User: A lysine sits near the start of a helix in my target, a globin-sensor domain-containing protein from Persephonella sp., and my 88-residue minibinder meets it with both side chains and backbone.

Target sequence: MINSIKSVLESSANLSNLSKSDFELLNEYKDILSQWTDGLVKTFYDTIFTFDKTASIPHKGERAKLEKTLTDWYMDIISGELTGKFWMKQWYVGLVHIYRNVDNKYMVAMMGKFQEEFMKKTFENFDKDLALKISSAFNRITNTILAVIVEGYINMYIKSLEGMTGINKEILDRMVAIESKKLFFEYKS

Starting binder: FDFDYILEEGFSPKELKVLKKAEKIVKSSKNAKFQLLVINFLFYFLFVKDSDDEESEELLSFFKKELKSLKDPNEARQFKELMDLALS

Structure prediction before any mutation:
């Protein structure tokens, strides 16, 4: 768990140039960015409820609670206070998605939607050089969050399989690798 | 980034103690079901226990039942010590 999160943060720092200055930049403009909260959250859940396959994921009457969770998430991000507890909560969201049957393809698509709506707001409210910097920082942070959520999902899914089968992760990984290789070579002519 | 210091930030002293104890229990165990139980309790303690009285009460009852059902005396002792630390 902790090593999984550390690995994601290290990867984002080295591959995407995520840095502490991204957090600081969002915090510097948080008073403006916080004014967008209600609109961004509304657009997010309006989109979810427009598509039948995602509209069925929330339980009846749950929208208000989910909007508050998303609001708190956005406010945490723009605060620049992205602590270890924050990152562990993102890893935990991956586990919640297993329980709620939230497919990772929907999560990735909705993160992309949120990022685009945020970017539009930056270009509406800042000159283009600053808008690019702010939206790029937000994207690096939220792509890192996405990776942490996926890590939580995959790690807990595998741990659940270990618990159900009694077969440890090392053996499961070898079995998957062997079977995947067989399937690949069976398609060779 | 100082990843080690960042990863300890945002936790109260009690939360950090519970996290460290849970991590040690998980690392020393080869029982995936027990590891899942410990991880799920950690997340309950960190993120769930204060959010909804009905859900929180149901989950606490679940963890108490799971403690009583542990057949391995070492697992039962470890989980009880973790719960006592977290809920004290």
């Amino acid at each position: 768990m902790i090593n999984s999160i550390k690995s994601v943060l290290e990867s984002s720092a080295n591959l995407s140039n995520l840095s502490k200055s991204d957090f600081e930049l969002l915090n510097e403009y948080k008073d403006i960015l916080s004014q967008w909260t209600d609109g961004l959250v509304k657009t997010f859940y309006d989109t979810i409820f427009t598509f039948d396959k995602t509209a069925s994921i929330p339980h009846k009457g749950e929208r208000a609670k989910l909007e508050k969770t998303l609001t708190d998430w956005y406010m945490d991000i723009i605060s620049g206070e992205l602590t270890g507890k924050f990152w562990m909560k993102q890893w935990y969201v991956g586990l919640v998605h297993i329980y709620r049957n939230v497919d990772n393809k929907y999560m990735v698509a909705m993160m992309g939607k949120f990022q685009e709506e945020f970017m539009k707001k930056t270009f509406e409210n800042f000159d283009k050089d600053l808008a690019l910097k702010i939206s790029s920082a937000f994207n690096r942070i939220t792509n890192t969050i996405l990776a942490v959520i996926v890590e939580g999902y995959i790690n807990m899914y595998i741990k659940s399989l270990e618990g159900m089968t009694g077969i440890n992760k090392e053996i499961l990984d070898r079995m998957v690798a062997i079977e995947s290789k067989k399937l690949f070579f069976e398609y060779k002519s | 980034f100082d990843f080690d210091y960042i990863l300890e930030e945002g936790f109260s002293p009690k939360e950090l103690k519970v996290l460290k104890k849970a991590e040690k229990i998980v690392k020393s165990s080869k029982n995936a079901k027990f590891q899942l139980l410990v991880i799920n309790f950690l997340f309950y303690f960190l993120f769930v226990k204060d959010s909804d009285d009905e859900e929180s009460e149901e989950l606490l009852s679940f963890f108490k039942k799971e403690l009583k059902s542990l057949k391995d005396p070492n697992e039962a002792r470890q989980f009880k010590e973790l719960m006592d630390l977290a809920l004290s």

How should I read that site?

Expert: The lysine is target K85, near a nonpolar patch that includes M88, W91 and Y92. The binder's first helix lies against target K6 and L9, and its third reaches from that patch to K159. The structures and binding effects here all come from computation, and none is measured. Each candidate is compared with the template, the best design so far. Mutations are always in the binder, and the contact partners named belong to the target.

User: What does E15K+A32S+L36A do? E15 forms a salt bridge with K85, while third-helix A32 and L36 touch E162 and K159, respectively.

Expert: It ranks far worse. S32 gains a hydrogen bond to E162, but A36 only grazes M156, and K15 brings a positive charge close to K85. Repulsion and lost packing probably outweigh the new bond.

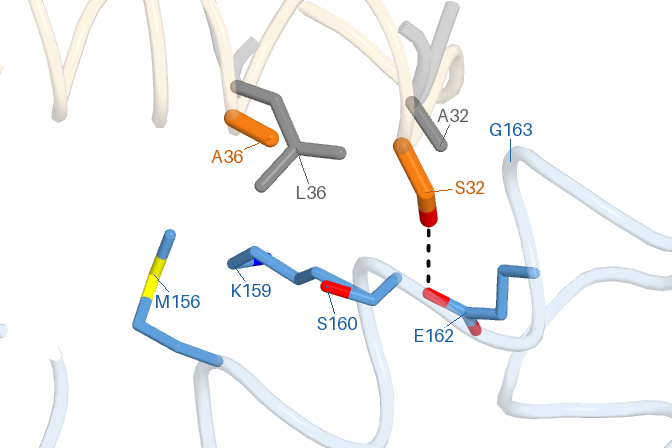
A32S and L36A near target M156, K159 and E162, with old side chains gray, new ones orange and target residues blue. These views use one predicted model apiece and draw its polar contacts as dashes; the discussion ignores those that don't recur across predictions.

User: And F3K+E9T? First-helix F3 rests on K6, L9 and E10. Binder E9, in the following loop, touches T83 and makes backbone hydrogen bonds with G84 and K85.

Expert: The ranking is about level, so the template stays. K3 makes little contact, while T9 keeps the backbone pairing and adds a hydrogen bond to the G84 backbone. Either both mutations matter little or their effects cancel.

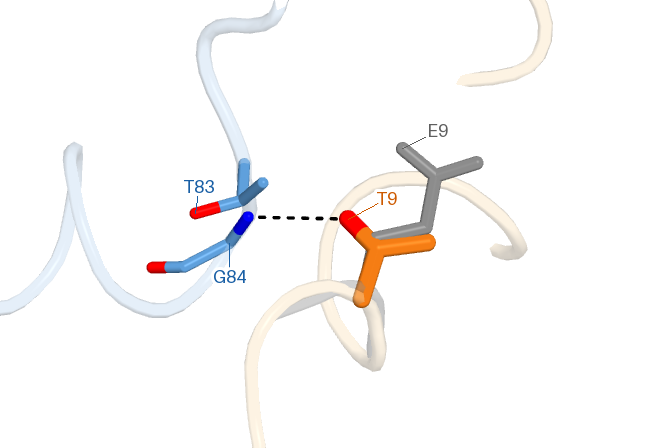
E9T beside target T83 and G84.

User: What about D4L+L7V+L19I? In the first helix, D4 forms a salt bridge with K6, and L7 contacts I5 and K6. Second-helix L19 touches M88.

Expert: This is predicted to weaken binding. L4 merely leans on K6, V7 contacts I2 and K6, and I19 still reaches M88. The lost charge pair may contribute, as may valine and isoleucine, whose branching near the backbone suits helices less well.

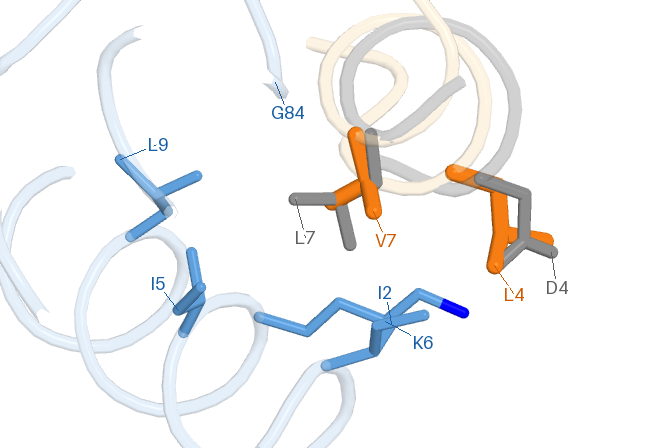
L7V and D4L near target I2, I5 and K6.

User: How does I6S+K33T+F47L fare? I6 hydrogen-bonds to G84 through its backbone. In the third helix, K33 touches G163, and F47 nestles among K85, M88, K89 and Y92.

Expert: It comes out far behind in the prediction, and the binder shifts position. S6 has no stable contact, T33 hardly reaches G163, and L47 keeps only K89 and Y92. Binder F43 also loses M1 and W91. The smaller side chains may no longer hold the binder in place.

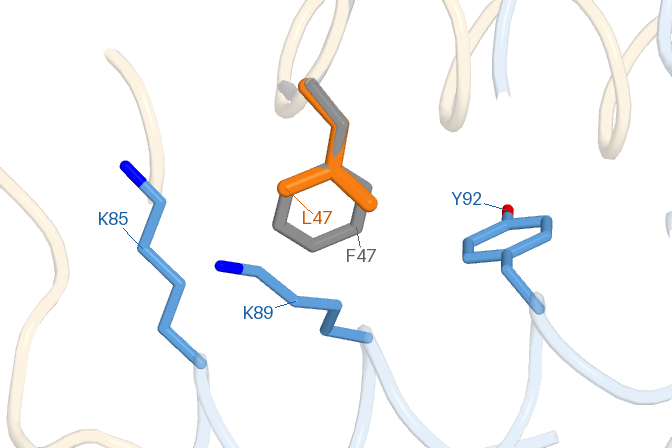
F47L near target K85, K89 and Y92, with the old binder overlaid on the new pose.

User: Suppose those same I6 and K33 positions change along with the loop glutamate, as I6F+E9T+K33R?

Expert: That ranks better and becomes the template. F6 settles against L9, F23, L82, T83 and W87, T9 adds its bond to the G84 backbone, and R33 stays on G163. A ring filling that largely hydrophobic hollow is a plausible explanation, though no mutation is isolated.

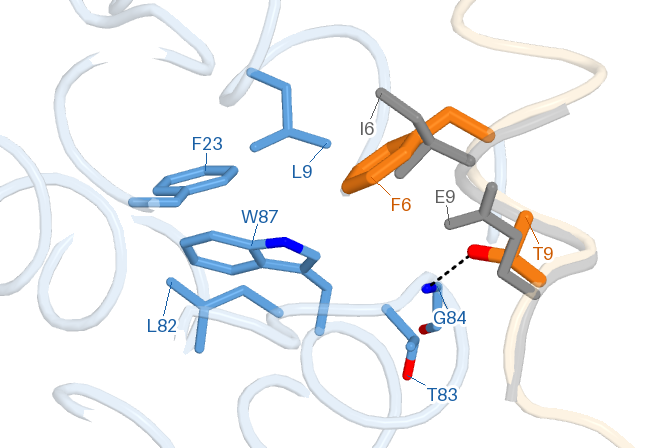
I6F and E9T among target L9, F23, L82, T83, G84 and W87.

User: What happens with L36Y+L42N+F43I, all in the third helix? L36 touches K159, L42 brushes M1, and F43 lies against M1, W91, Y92 and L95.

Expert: It is predicted to bind far worse. Y36 reaches M156, K159 and S160, N42 still only brushes M1, and I43 keeps just W91 and Y92. Poorer coverage of the nonpolar patch could be responsible, as could the bulky tyrosine or an asparagine that destabilizes the helix.

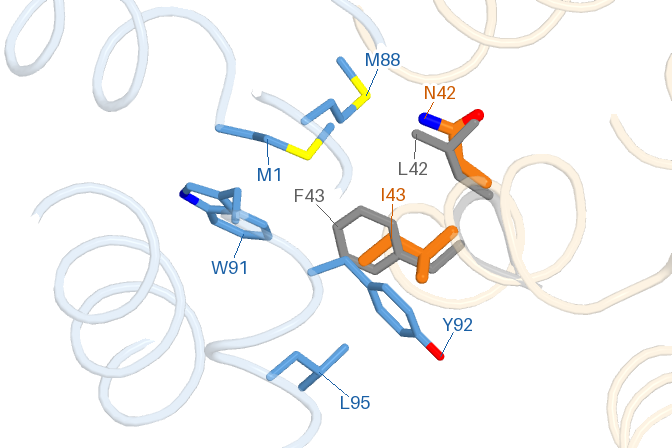
F43I and L42N near target M1, W91, Y92 and L95.

User: And D4N+R33K, where D4 pairs with K6 and R33 sits on G163?

Expert: The prediction is essentially unchanged, and the template stays. N4 hydrogen-bonds to K6, and K33 still touches G163. A neutral polar partner seems adequate for K6, and arginine shows no clear advantage at 33.

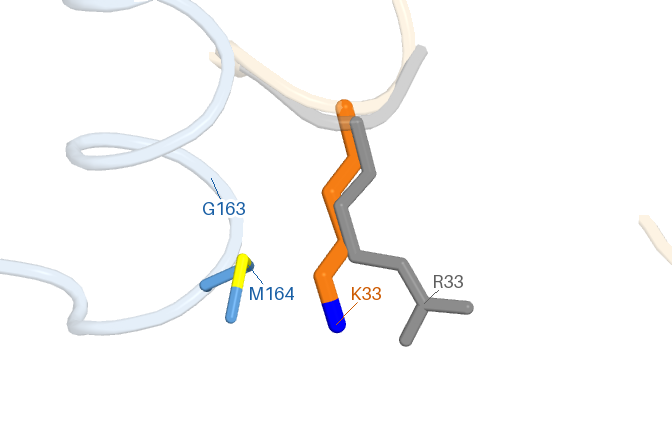
R33K beside target G163 and M164.

User: How about F11W+E15S+E55R? Loop residue F11 covers G84, K85 and M88, E15 pairs with K85, and fourth-helix E55 skims K65.

Expert: This candidate ranks far worse. W11 keeps the same partners and R55 skims Y99, but S15 has no steady contact. Binder T9 also loses its extra bond to G84. The missing salt bridge is a likely cost, and the larger ring might disturb the loop.

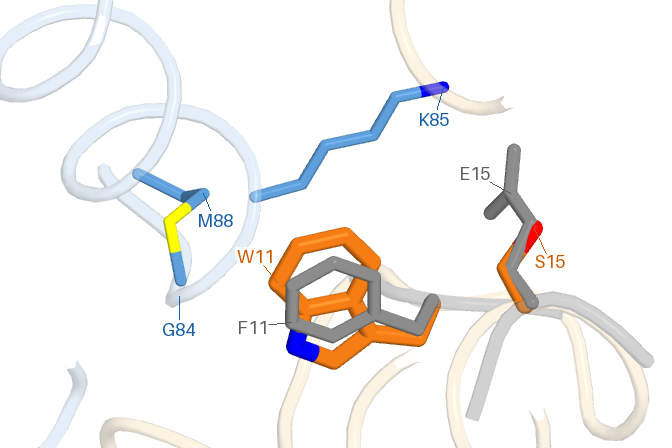
F11W and E15S near target G84, K85 and M88.

User: What of G10F+E15L+L46Y? Besides the E15 salt bridge, loop residue G10 lightly touches T83 and K85, and third-helix L46 lightly touches K85 and M88.

Expert: It falls far behind in the prediction. No reliable binding arrangement emerges, so contacts cannot explain the result. Adding bulk around K85 while removing its acidic partner is one possible cause.

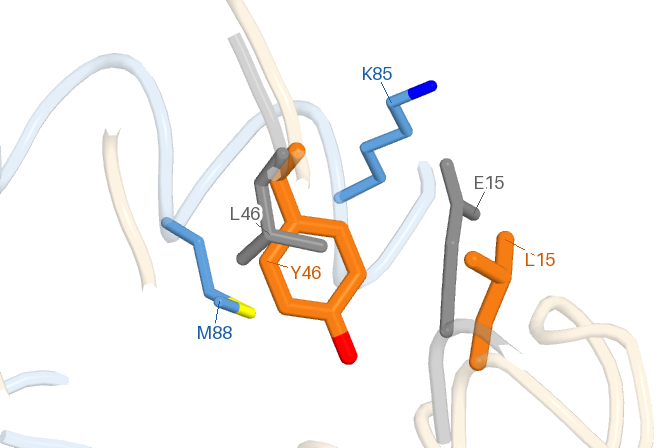
L46Y and E15L near target K85 and M88.

User: And G10Q+L19G? G10 has those light contacts, and in this template L19 touches I2 and M88.

Expert: That ranks far worse too. Q10 rests on T83, G19 loses steady contact, and neighboring T9 loses its hydrogen bonds to G84 and K85. The loop may need glycine's backbone freedom, whereas glycine at 19 removes packing and probably loosens the helix.

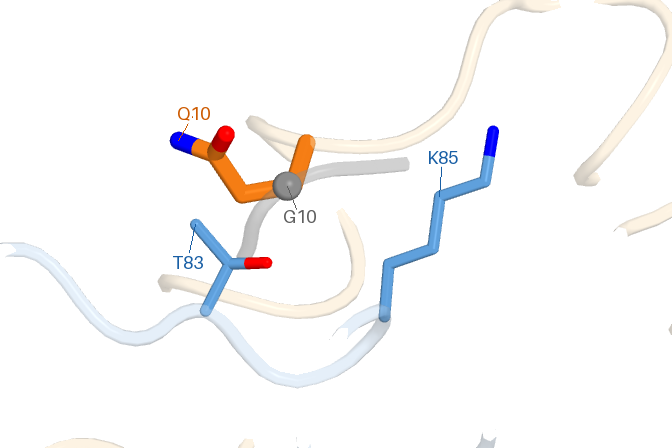
G10Q beside target T83 and K85.

User: What does F6L+F47Y do? F6 fills the hollow by L9 and W87, and F47 contacts K85, M88, K89 and Y92.

Expert: It comes out about even, leaving the template in place. L6 gives up the ring's packing and bonds to G84 through its backbone. Y47 keeps the old partners and adds hydrogen bonds to the K85 and K89 backbone, although binder F43 loses M1, W91 and L95. Gains may offset losses, or F6 may matter less than its contacts suggest.

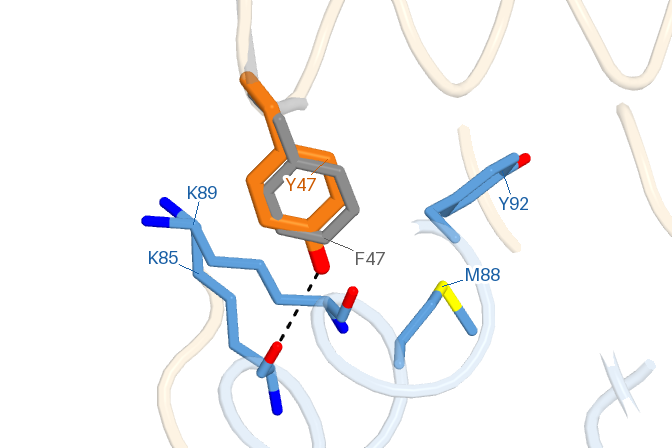
F47Y among target K85, M88, K89 and Y92.

User: And E15D+F47M? Both original residues contact K85, through the salt bridge and the ring.

Expert: The pair is predicted to weaken binding greatly. D15 scarcely reaches K85, M47 retains only K89, and binder F43 loses M1 and W91. Aspartate keeps the charge but seems too short, and methionine lacks the ring's broad face.

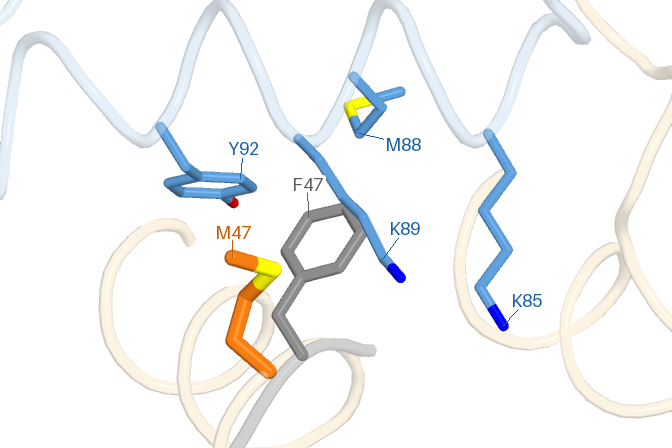
F47M near target K85, M88, K89 and Y92.

User: What about T9R+E15W? T9 hydrogen-bonds with the G84 and K85 backbone, and E15 meets the K85 side chain.

Expert: It ranks far worse. R9 forms a salt bridge with E81 but loses the backbone bonds, and W15 lies on K85 and M88 with no charge to offer. The new contacts apparently cannot replace the original polar ones.

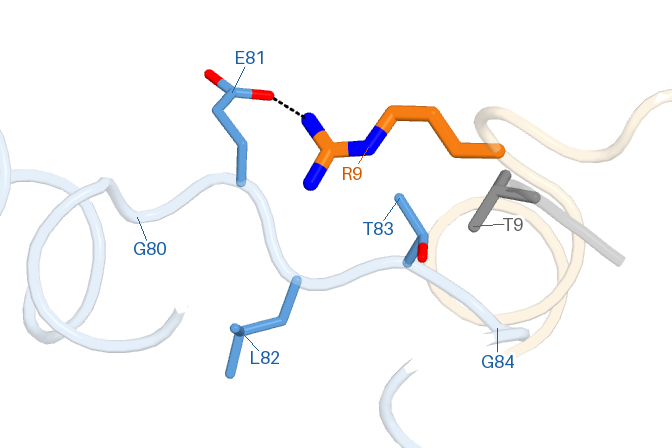
T9R near target E81, T83 and G84.

User: How does F3I+F6T+F47H compare? F3 lies on K6, L9 and E10, F6 in the hollow by W87, and F47 between K85 and Y92.

Expert: It is predicted to bind worse. I3 keeps the same partners, but T6 has only a backbone bond to G84, and H47 loses M88. Binder F43 again loses M1 and W91. Smaller, more polar residues at 6 and 47 probably cover these surfaces less well.

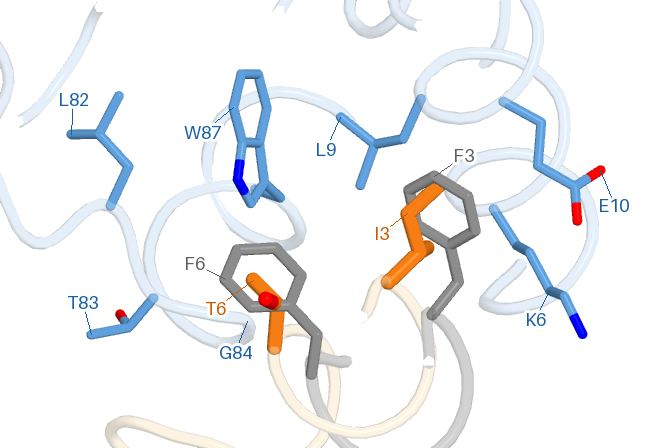
F6T and F3I near target K6, L9, E10, L82 and W87.

User: And F11Y+L36I? F11 covers G84, K85 and M88, while L36 touches K159.

Expert: This comes out ahead in the prediction and becomes the template. Y11 keeps G84 and K85 but leaves M88. I36 contacts both M156 and K159, and nearby binder I39 gains M1 and K159. Closer packing along the third helix may explain the gain, though the two mutations cannot be separated.

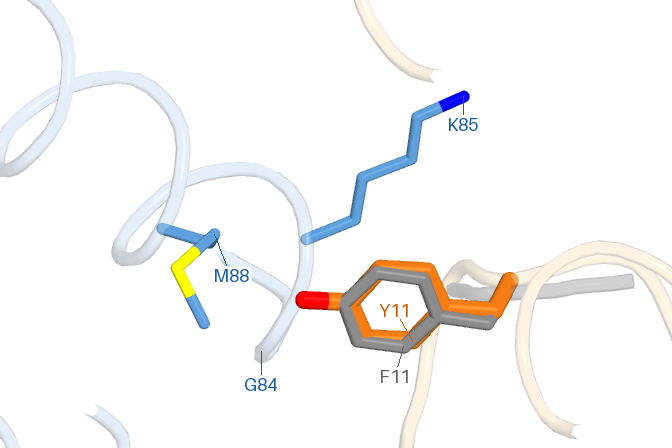
F11Y beside target G84, K85 and M88.

User: What happens with F3L+E15Q+F43L? F3 and E15 have their usual partners, K6, L9 and E10 for the ring and K85 for the acid. F43 touches M1, M88, W91, Y92 and L95.

Expert: It ranks worse. L3 preserves its contacts, Q15 trades the salt bridge for a hydrogen bond to K85, and L43 keeps only M88 and Y92. Either the lost charge or the reduced packing could account for it.

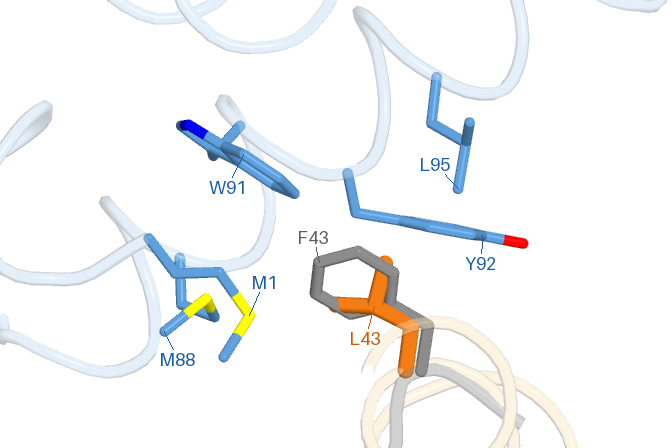
F43L near target M1, M88, W91, Y92 and L95.

User: And L7A+L19V+Q35A? L7 contacts I2, I5 and K6, L19 touches I2, and third-helix Q35 hydrogen-bonds to K159.

Expert: It is predicted to bind far worse. A7 keeps only K6, V19 still touches I2, and A35 touches K159 without the hydrogen bond. Binder F6 also loses L82 and T83. Shortening these side chains probably loosens the fit at both ends of the site.

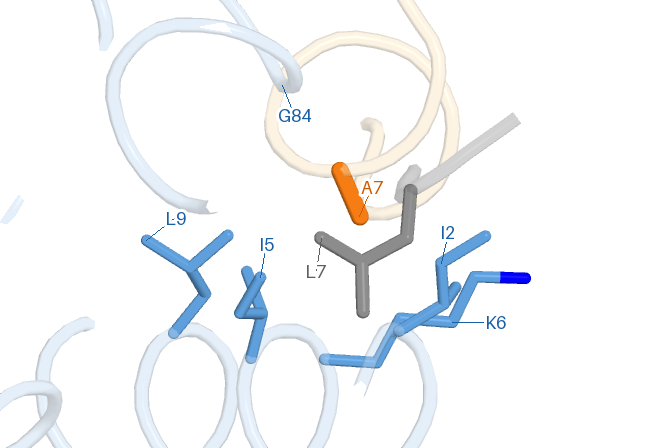
L7A near target I2, I5 and K6.

User: What about F43L+L59Q? F43 spans the patch around W91, and fourth-helix L59 has no steady target contact.

Expert: The ranking hardly moves, so the template stays. L43 contacts M88, W91 and Y92, binder I39 gains W91, and Q59 remains away from the target. Leucine therefore looks tolerable at 43, which points toward E15Q or F3L as the cost in the earlier F43L candidate.

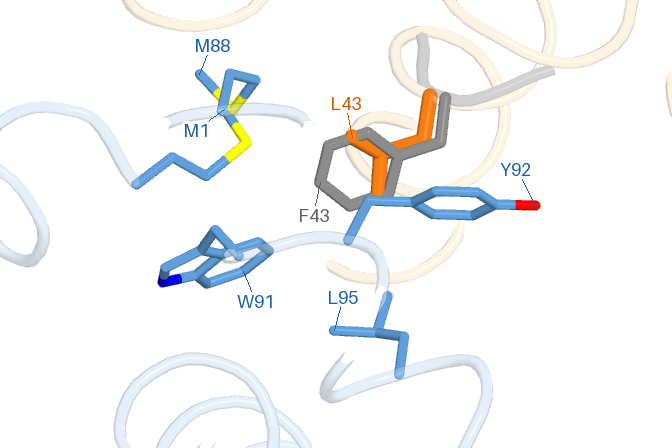
F43L among target M1, M88, W91, Y92 and L95.

User: Which design is best overall, and what does this target want?

Expert: The best carries I6F+E9T+F11Y+K33R+L36I. It ranks better than the start and has a confidently predicted interface.

Final binder: FDFDYFLETGYSPKELKVLKKAEKIVKSSKNARFQILVINFLFYFLFVKDSDDEESEELLSFFKKELKSLKDPNEARQFKELMDLALS

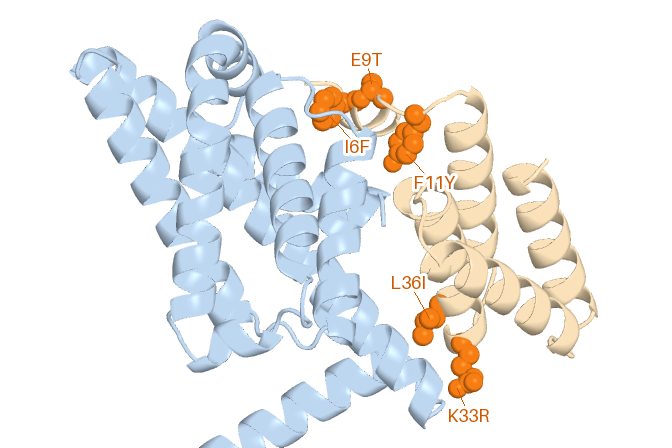
The final complex, with the target pale blue, the binder pale orange and side chains that differ from the start as orange spheres.

Since mutations come in groups, each preference is an inference. Around target K85, the predictions favor glutamate at binder 15, whose charge and reach suit the lysine; every candidate replacing it ranks lower. They also favor T9 and G10, preserving the loop's backbone pairing, with tyrosine or phenylalanine at 11.

The nonpolar surfaces appear to want phenylalanine or tyrosine at binder 47, phenylalanine or leucine at 6 and 43, leucine at 7 and 19, and isoleucine at 36. Polar partners suit the other target lysines: aspartate or asparagine at binder 4 for K6, and glutamine at 35 for K159. Binder positions 3 and 33 seem more permissive.

The predictions argue against a positive charge facing K85, a side chain at binder 10, losing the ring at 47, and trimming the hydrophobic contacts to small or polar residues.